Designing a minibinder for a Desulfobacteraceae universal stress protein

Target, a universal stress protein from Desulfobacteraceae: MKKIEKILVGVDLSEYSTLAIEYAVEFAKASNAEILLLNVLNQRDINGVKMASAYYPNGIDLERYITDSKTERYNAIRALVKEKFFEVKSTMSIHVNMGVPFEEILNFAKDENIDLIVIGNKGRSNLSRTLFGSNAEKIFRHAKVPVVSVRDRDNFSRKS

Starting binder: MSELVERLLSRGKVPIPEDPESGEVEVEAKTNGEDPEEKKETRDILRQVLEVLLRMAERYAEEEEEEEE

Here is the predicted structure of the unmutated complex.
Amino acid sequence: MKKIEKILVGVDLSEYSTLAIEYAVEFAKASNAEILLLNVLNQRDINGVKMASAYYPNGIDLERYITDSKTERYNAIRALVKEKFFEVKSTMSIHVNMGVPFEEILNFAKDENIDLIVIGNKGRSNLSRTLFGSNAEKIFRHAKVPVVSVRDRDNFSRKS
Amino acid sequence: MSELVERLLSRGKVPIPEDPESGEVEVEAKTNGEDPEEKKETRDILRQVLEVLLRMAERYAEEEEEEEE
Repeated sequence: MKKIEKILVGVDLSEYSTLAIEYAVEFAKASNAEILLLNVLNQRDINGVKMASAYYPNGIDLERYITDSKTERYNAIRALVKEKFFEVKSTMSIHVNMGVPFEEILNFAKDENIDLIVIGNKGRSNLSRTLFGSNAEKIFRHAKVPVVSVRDRDNFSRKS
Repeated sequence: MSELVERLLSRGKVPIPEDPESGEVEVEAKTNGEDPEEKKETRDILRQVLEVLLRMAERYAEEEEEEEE
């Protein structure tokens, strides 16, 4: 029986990233699977800065933007793990790549021999399905391993 | 429980919560379609995912009962 050994979690640092990690932790328990947390610096943002740097050549440094953005995202995910997932952090690794988000998730899953992909949808589940559903749908359509998509804008609305 | 998991595996998508205001979980996998070993591995992973999701749903229901007391 093939066991879950490597789980990829797409992390966009929204409240749905926390929920996706919670599910990944549950899936990892039986086999003590590795959990690989992947954030993608969107190529659209990089292209936007590249265009701005062409207009302000002395005021904008594209490579510094990329380096600082990766560091900032890495540190934010590290803080999240320390705050909410400290007990399991030894099974987690943090990765920040750049590119088109759904393509990077699929490529990373292939390159790292991922057994299971877990993604959270952004917190606008009552918005147009096209806005957030297109990435999840593209991942479902092209992934070669199981994909779990978690949508829960109401998870934090429980009566307290 | 094994029988329920086998039936859910044939459908490919599993909504977990019964409450429409709660989170939804969609599970889907693709195979290359013709490699029996790859299909078996995908099915093994999906079974494990579904079993975890069902146990989480059970815990969630038990917590709701305790709050209503």

All structures and binding outcomes here were computed, and none was measured.

Variant 1. The predicted effect of K40S, I45M and L46Q on the starting binder was much weaker binding. In that first template, binder I45 lay against target K2, I4, L116 and P146, and L46 also met P146, while K40 had no consistent partner. The variant could not be placed reliably on the target, so its contacts are unknown. Disturbing neighboring hydrophobic helix residues is a plausible cause, but the replacements were not separated. The template stayed.

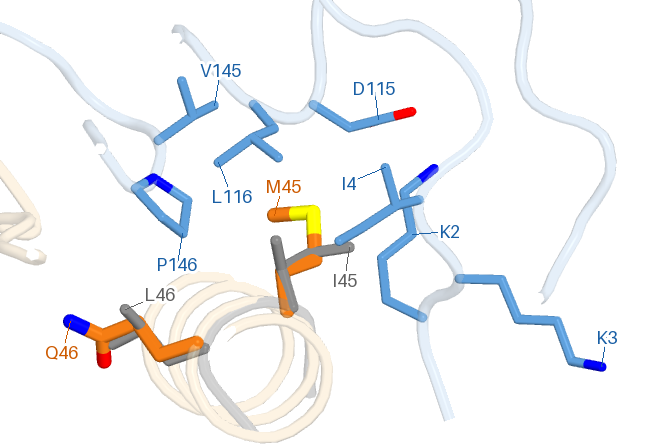
I45M and L46Q near target K2, I4, L116 and P146, with old side chains in gray, new ones in orange and target residues in blue. The close-ups each come from a single predicted structure, whose polar contacts are dashed; a bond that most other predictions lack is treated as absent in the text.

Variant 2. With K13R, E28A and K30P introduced, predicted affinity rose. Binder K13 had lacked a stable contact, whereas R13 formed a salt bridge with target E137 and rested on F140. A28 kept the F140 contact and backbone hydrogen bond to target V147 that E28 had made. P30 exchanged the lysine's contact with target R141 for K144, V145 and P146, although binder V27 and A29 lost contacts. The new charge pair and the proline's compact fit may both have helped. This became the template.

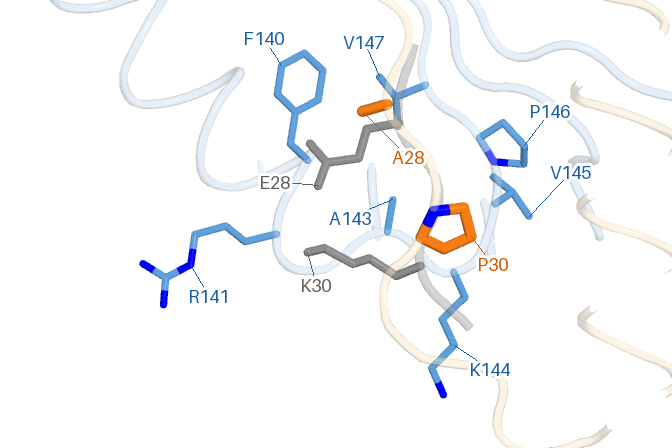
K30P and E28A beside target F140, R141 and K144 through V147.

Variant 3. For modelled binding, T31P, D35T and K39I were inconsequential. Binder T31 had brushed target R141, and P31 brushed both R141 and A143. Positions 35 and 39 had no lasting partner before or after. So little changed at the interface that the template was retained.

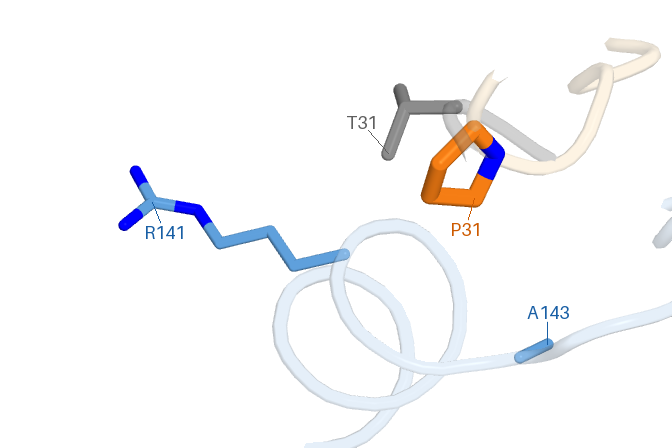
T31P near target R141 and A143.

Variant 4. E62A was expected to make binding neither stronger nor weaker. Neither side chain at this late position in the binder's second helix engaged the target, so the lost charge had no evident role at the interface. The template stood.

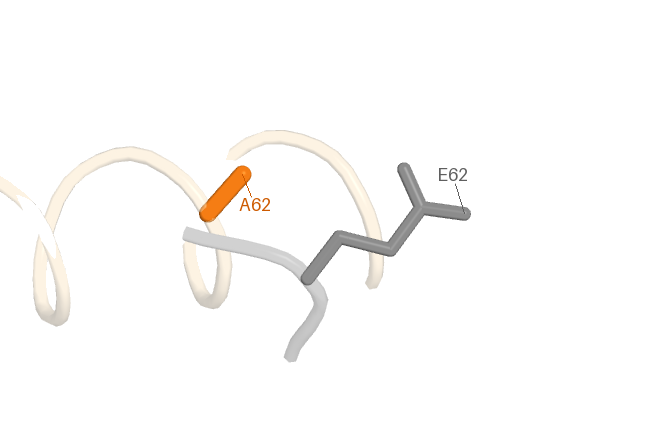
E62A, with no target residue near enough to draw.

Variant 5. With E21Q, E24M and E26Y, computed affinity held steady. Binder Q21 came just within reach of target D154. On the binder's second strand, M24 gave up a backbone hydrogen bond to target R151 and a salt bridge to R153, leaving only light contacts, while Y26 kept the backbone bond to target S149. Binder R59 gained a salt bridge with the target's E26, perhaps offsetting the losses. The template was unchanged.

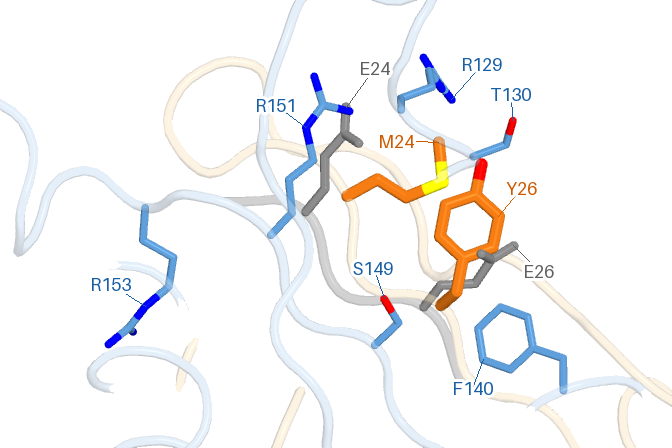
E26Y and E24M near target F140, S149, R151 and R153.

Variant 6. E26S with V27Y was predicted to harm binding. Binder S26 preserved the backbone bond to target S149, and Y27, like the valine, only grazed target V147 and V148, now along with F140. Elsewhere, binder V49 gained contact with target V148, but R13 lost both E137 and F140. The bulky tyrosine may have unsettled that region without making a good contact itself. Neither replacement was kept.

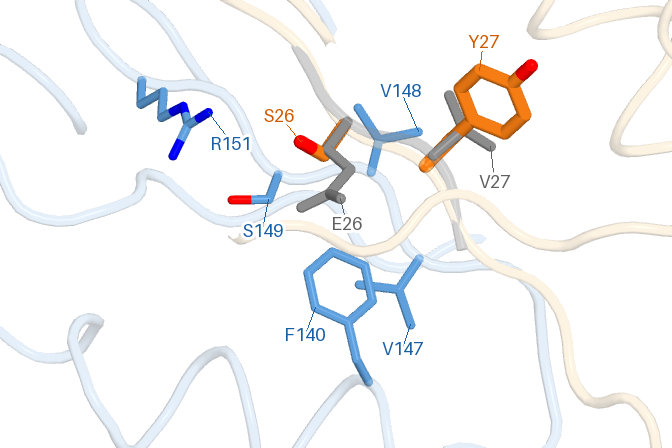
E26S and V27Y beside target F140 and V147 through S149.

Variant 7. The expected effect of E26T and V52T was stronger binding. Binder T26 held the backbone bond to target S149 and added contact with F140. Threonine favors strands, and its methyl group can sit against an aromatic ring. In the helix, T52 met target E26 and F27 just as the similarly shaped valine had. Binder E18 also reached target Y23, and R59 paired with target E26. The credit could not be divided, and both replacements entered the template.

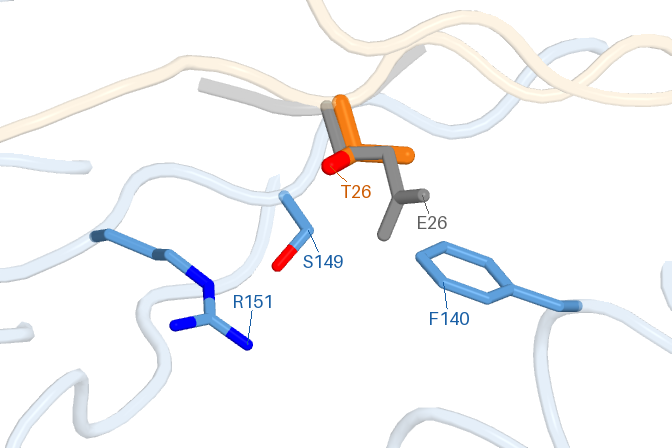
E26T with target F140, S149 and R151.

Variant 8. Once T26H and P30Q were introduced, predicted affinity fell. Binder H26 kept the backbone bond but lost target F140. Q30 traded the proline's contacts with target K144, V145 and P146 for a hydrogen bond to the R141 backbone. Binder V27 and A29 regained contacts, but R13 lost its salt bridge and E18 left target Y23. The new bond apparently could not repay these losses, and the template stayed.

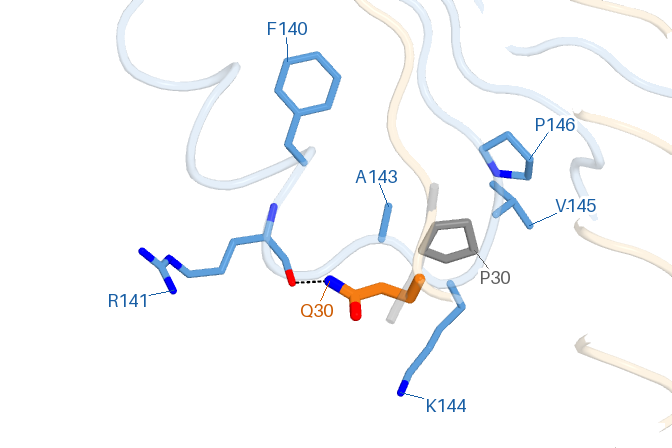
P30Q near target R141, K144, V145 and P146.

Variant 9. K40R and E68M made no real difference to computed binding. Binder K40 had skimmed target M1, and E68 had skimmed S160, at the opposite end of the target chain. Both contacts vanished, which suggests they had contributed little. Neither replacement was carried forward.

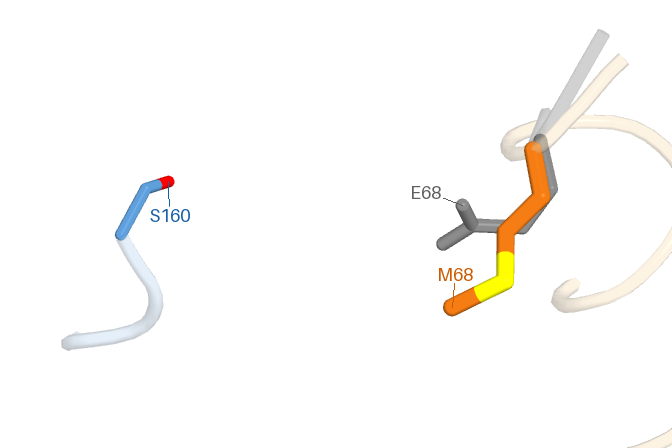
E68M near target S160.

Variant 10. K40Q alone left expected binding about where it was. Like arginine, glutamine lost the faint contact with target M1, reinforcing the impression that binder position 40 mattered little. The template was kept.

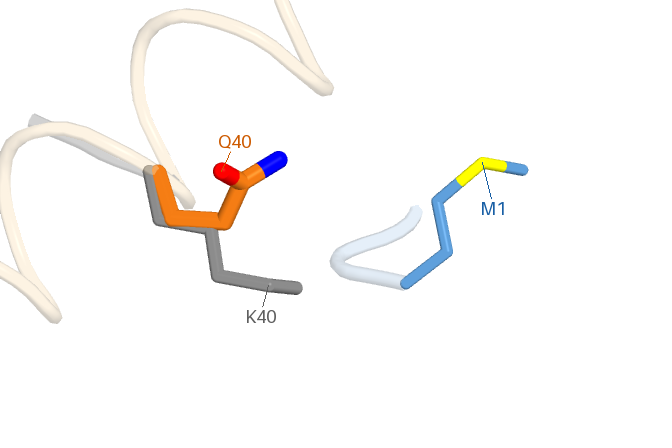
K40Q near target M1.

Variant 11. With I45M alone, modelled affinity dropped. Binder M45 retained target K2, I4 and P146 and also reached D115, while V27 gained contact with target V148. The contacts therefore did not explain the decline, though flexible methionine may fill this site less snugly than branched isoleucine. The same replacement had been part of variant 1, and again it was dropped.

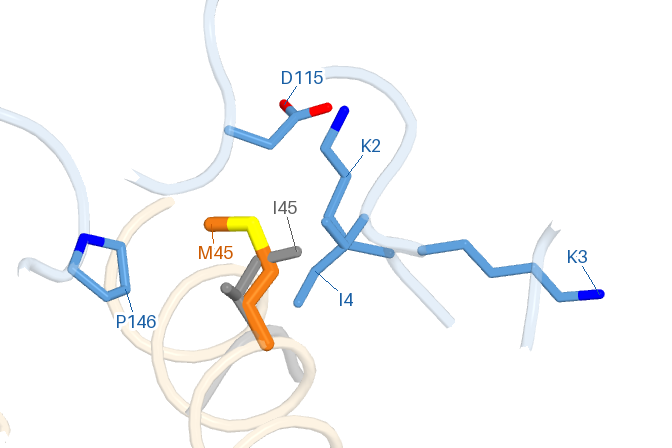
I45M among target K2, I4, D115 and P146.

Variant 12. For predicted binding, A28I with P30Q was harmful. Binder I28 made the same F140 contact and V147 backbone bond as alanine. Q30 again left target K144 through P146 for the R141 backbone. Binder V27 and T42 gained contacts, but R13 lost target E137 and F140, and E18 lost Y23. The echo of variant 8 pointed toward the missing proline, although P30Q was never tested alone. The template stood.

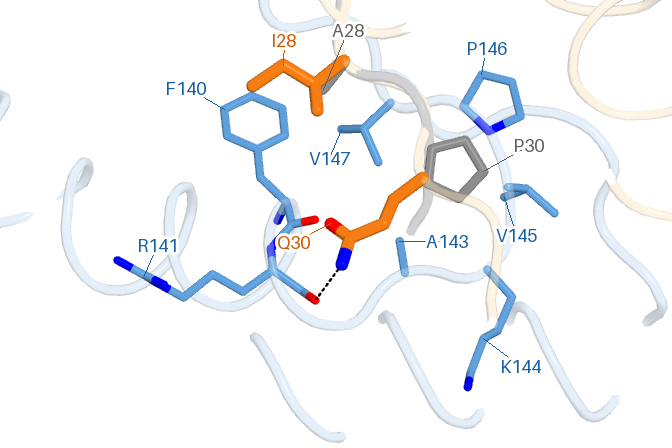
P30Q and A28I near target F140, R141, P146 and V147.

Variant 13. The predicted result of T26I and Q48K was weaker binding. Binder I26 preserved the threonine's contacts with target F140 and S149. In the helix, Q48 had hydrogen-bonded to the backbone of target K2 and I4 and leaned on K3 and I4, whereas K48 kept only the side contact with I4. Glutamine's amide can both donate and accept hydrogen bonds, while lysine only donates and brings positive charge to a lysine-rich segment. That made Q48K the likelier cause. The template was retained.

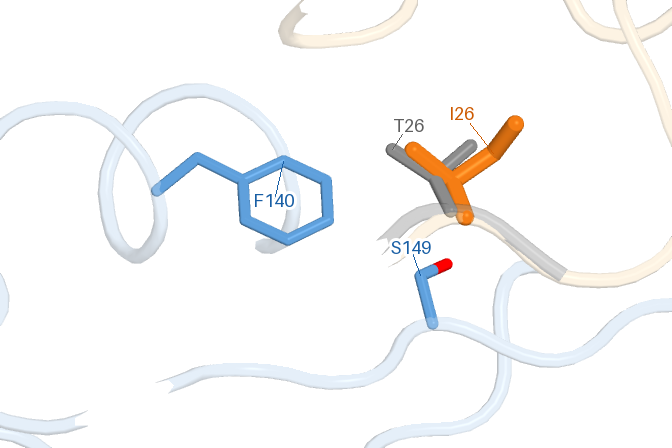
T26I beside target F140 and S149.

Variant 14. With E18M introduced, computed affinity rose. Both side chains on the binder's first strand lay against target Y23, so the partner did not change. Methionine probably suited the aromatic face better, covering it without burying a charge. This replacement, made alone, joined the template.

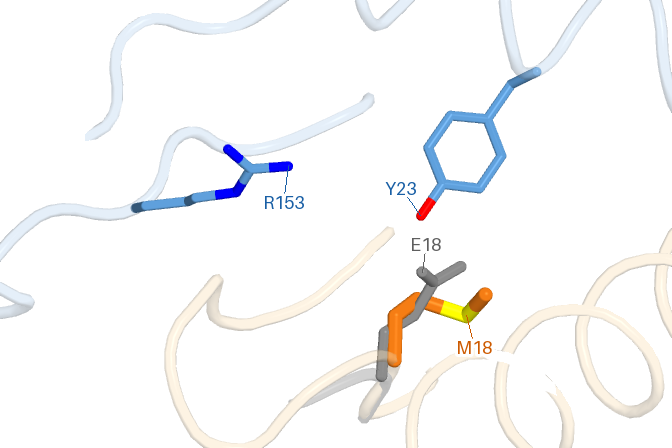
E18M with target Y23 and R153.

Variant 15. Together, I16V, S22L and L53M were inconsequential for predicted binding. Binder position 16 stayed clear of the target. L22 swapped the serine's glancing contacts around target R151 to F156 for a backbone hydrogen bond to Y23, and M53 met target Y23 and F27 as leucine had. Binder R59 also came close to the like-charged target K29. Any gains and costs seemed to cancel, and the template stayed.

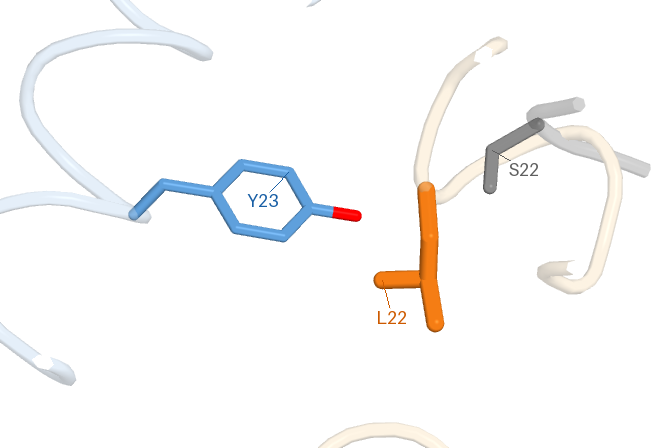
S22L near target Y23, with the old binder overlaid on the new pose.

Variant 16. M18F, E24L and Y60M were expected to weaken binding. Binder F18 still met target Y23, but M60 lost the tyrosine's faint contact with it. L24 gave up the backbone bond to target R151, and binder R13 lost its salt bridge to E137. Variant 5 had tolerated losing that backbone bond, so it may not be the whole explanation. None of the replacements was kept.

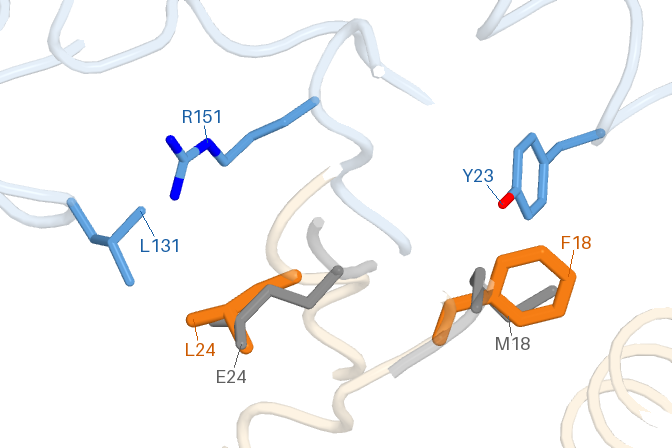
E24L and M18F near target Y23, L131 and R151.

The best design was variant 14, carrying K13R, E18M, E26T, E28A, K30P and V52T. It was predicted to bind far better than the starting binder, with a confidently modelled interface.

Final binder: MSELVERLLSRGRVPIPMDPESGEVTVAAPTNGEDPEEKKETRDILRQVLETLLRMAERYAEEEEEEEE

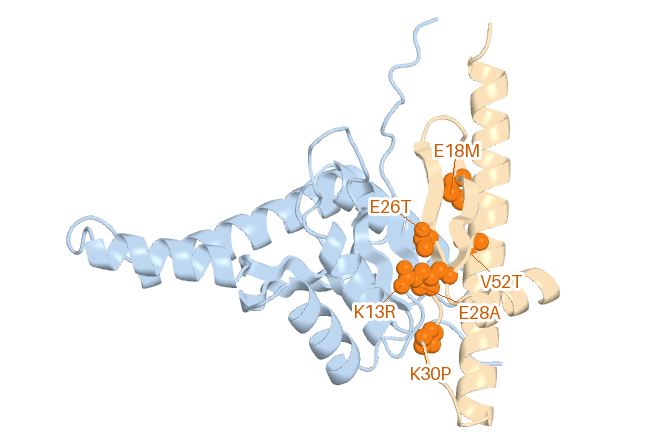
The final complex, with the target in pale blue, the binder in pale orange and side chains that differ from the start as orange spheres.

For this target, the predictions favor a binder strand whose positions 24, 26 and 28 pair with the backbone of target R151, S149 and V147. Around target F140, they favor compact T26 and A28, along with R13 bridging to target E137. They also favor proline at binder position 30 against target K144 through P146, and methionine at 18 on target Y23. Of these choices, only M18 was tested alone.

On the binder helix, the preferred design keeps branched I45 by target I4 and P146, L46 by P146, and the Q48 amide on the target's N-terminal backbone. Nonpolar V49, L53 and M56 cover the patch around target Y23 and F27, with T52 alongside and R59 pairing with target E26. Binder positions 35, 39, 40, 62 and 68 appear tolerant of change. The predictions argue against methionine at 45 and, less directly, against glutamine at 30, lysine at 48, tyrosine at 27 and changes that pull R13 away from target E137.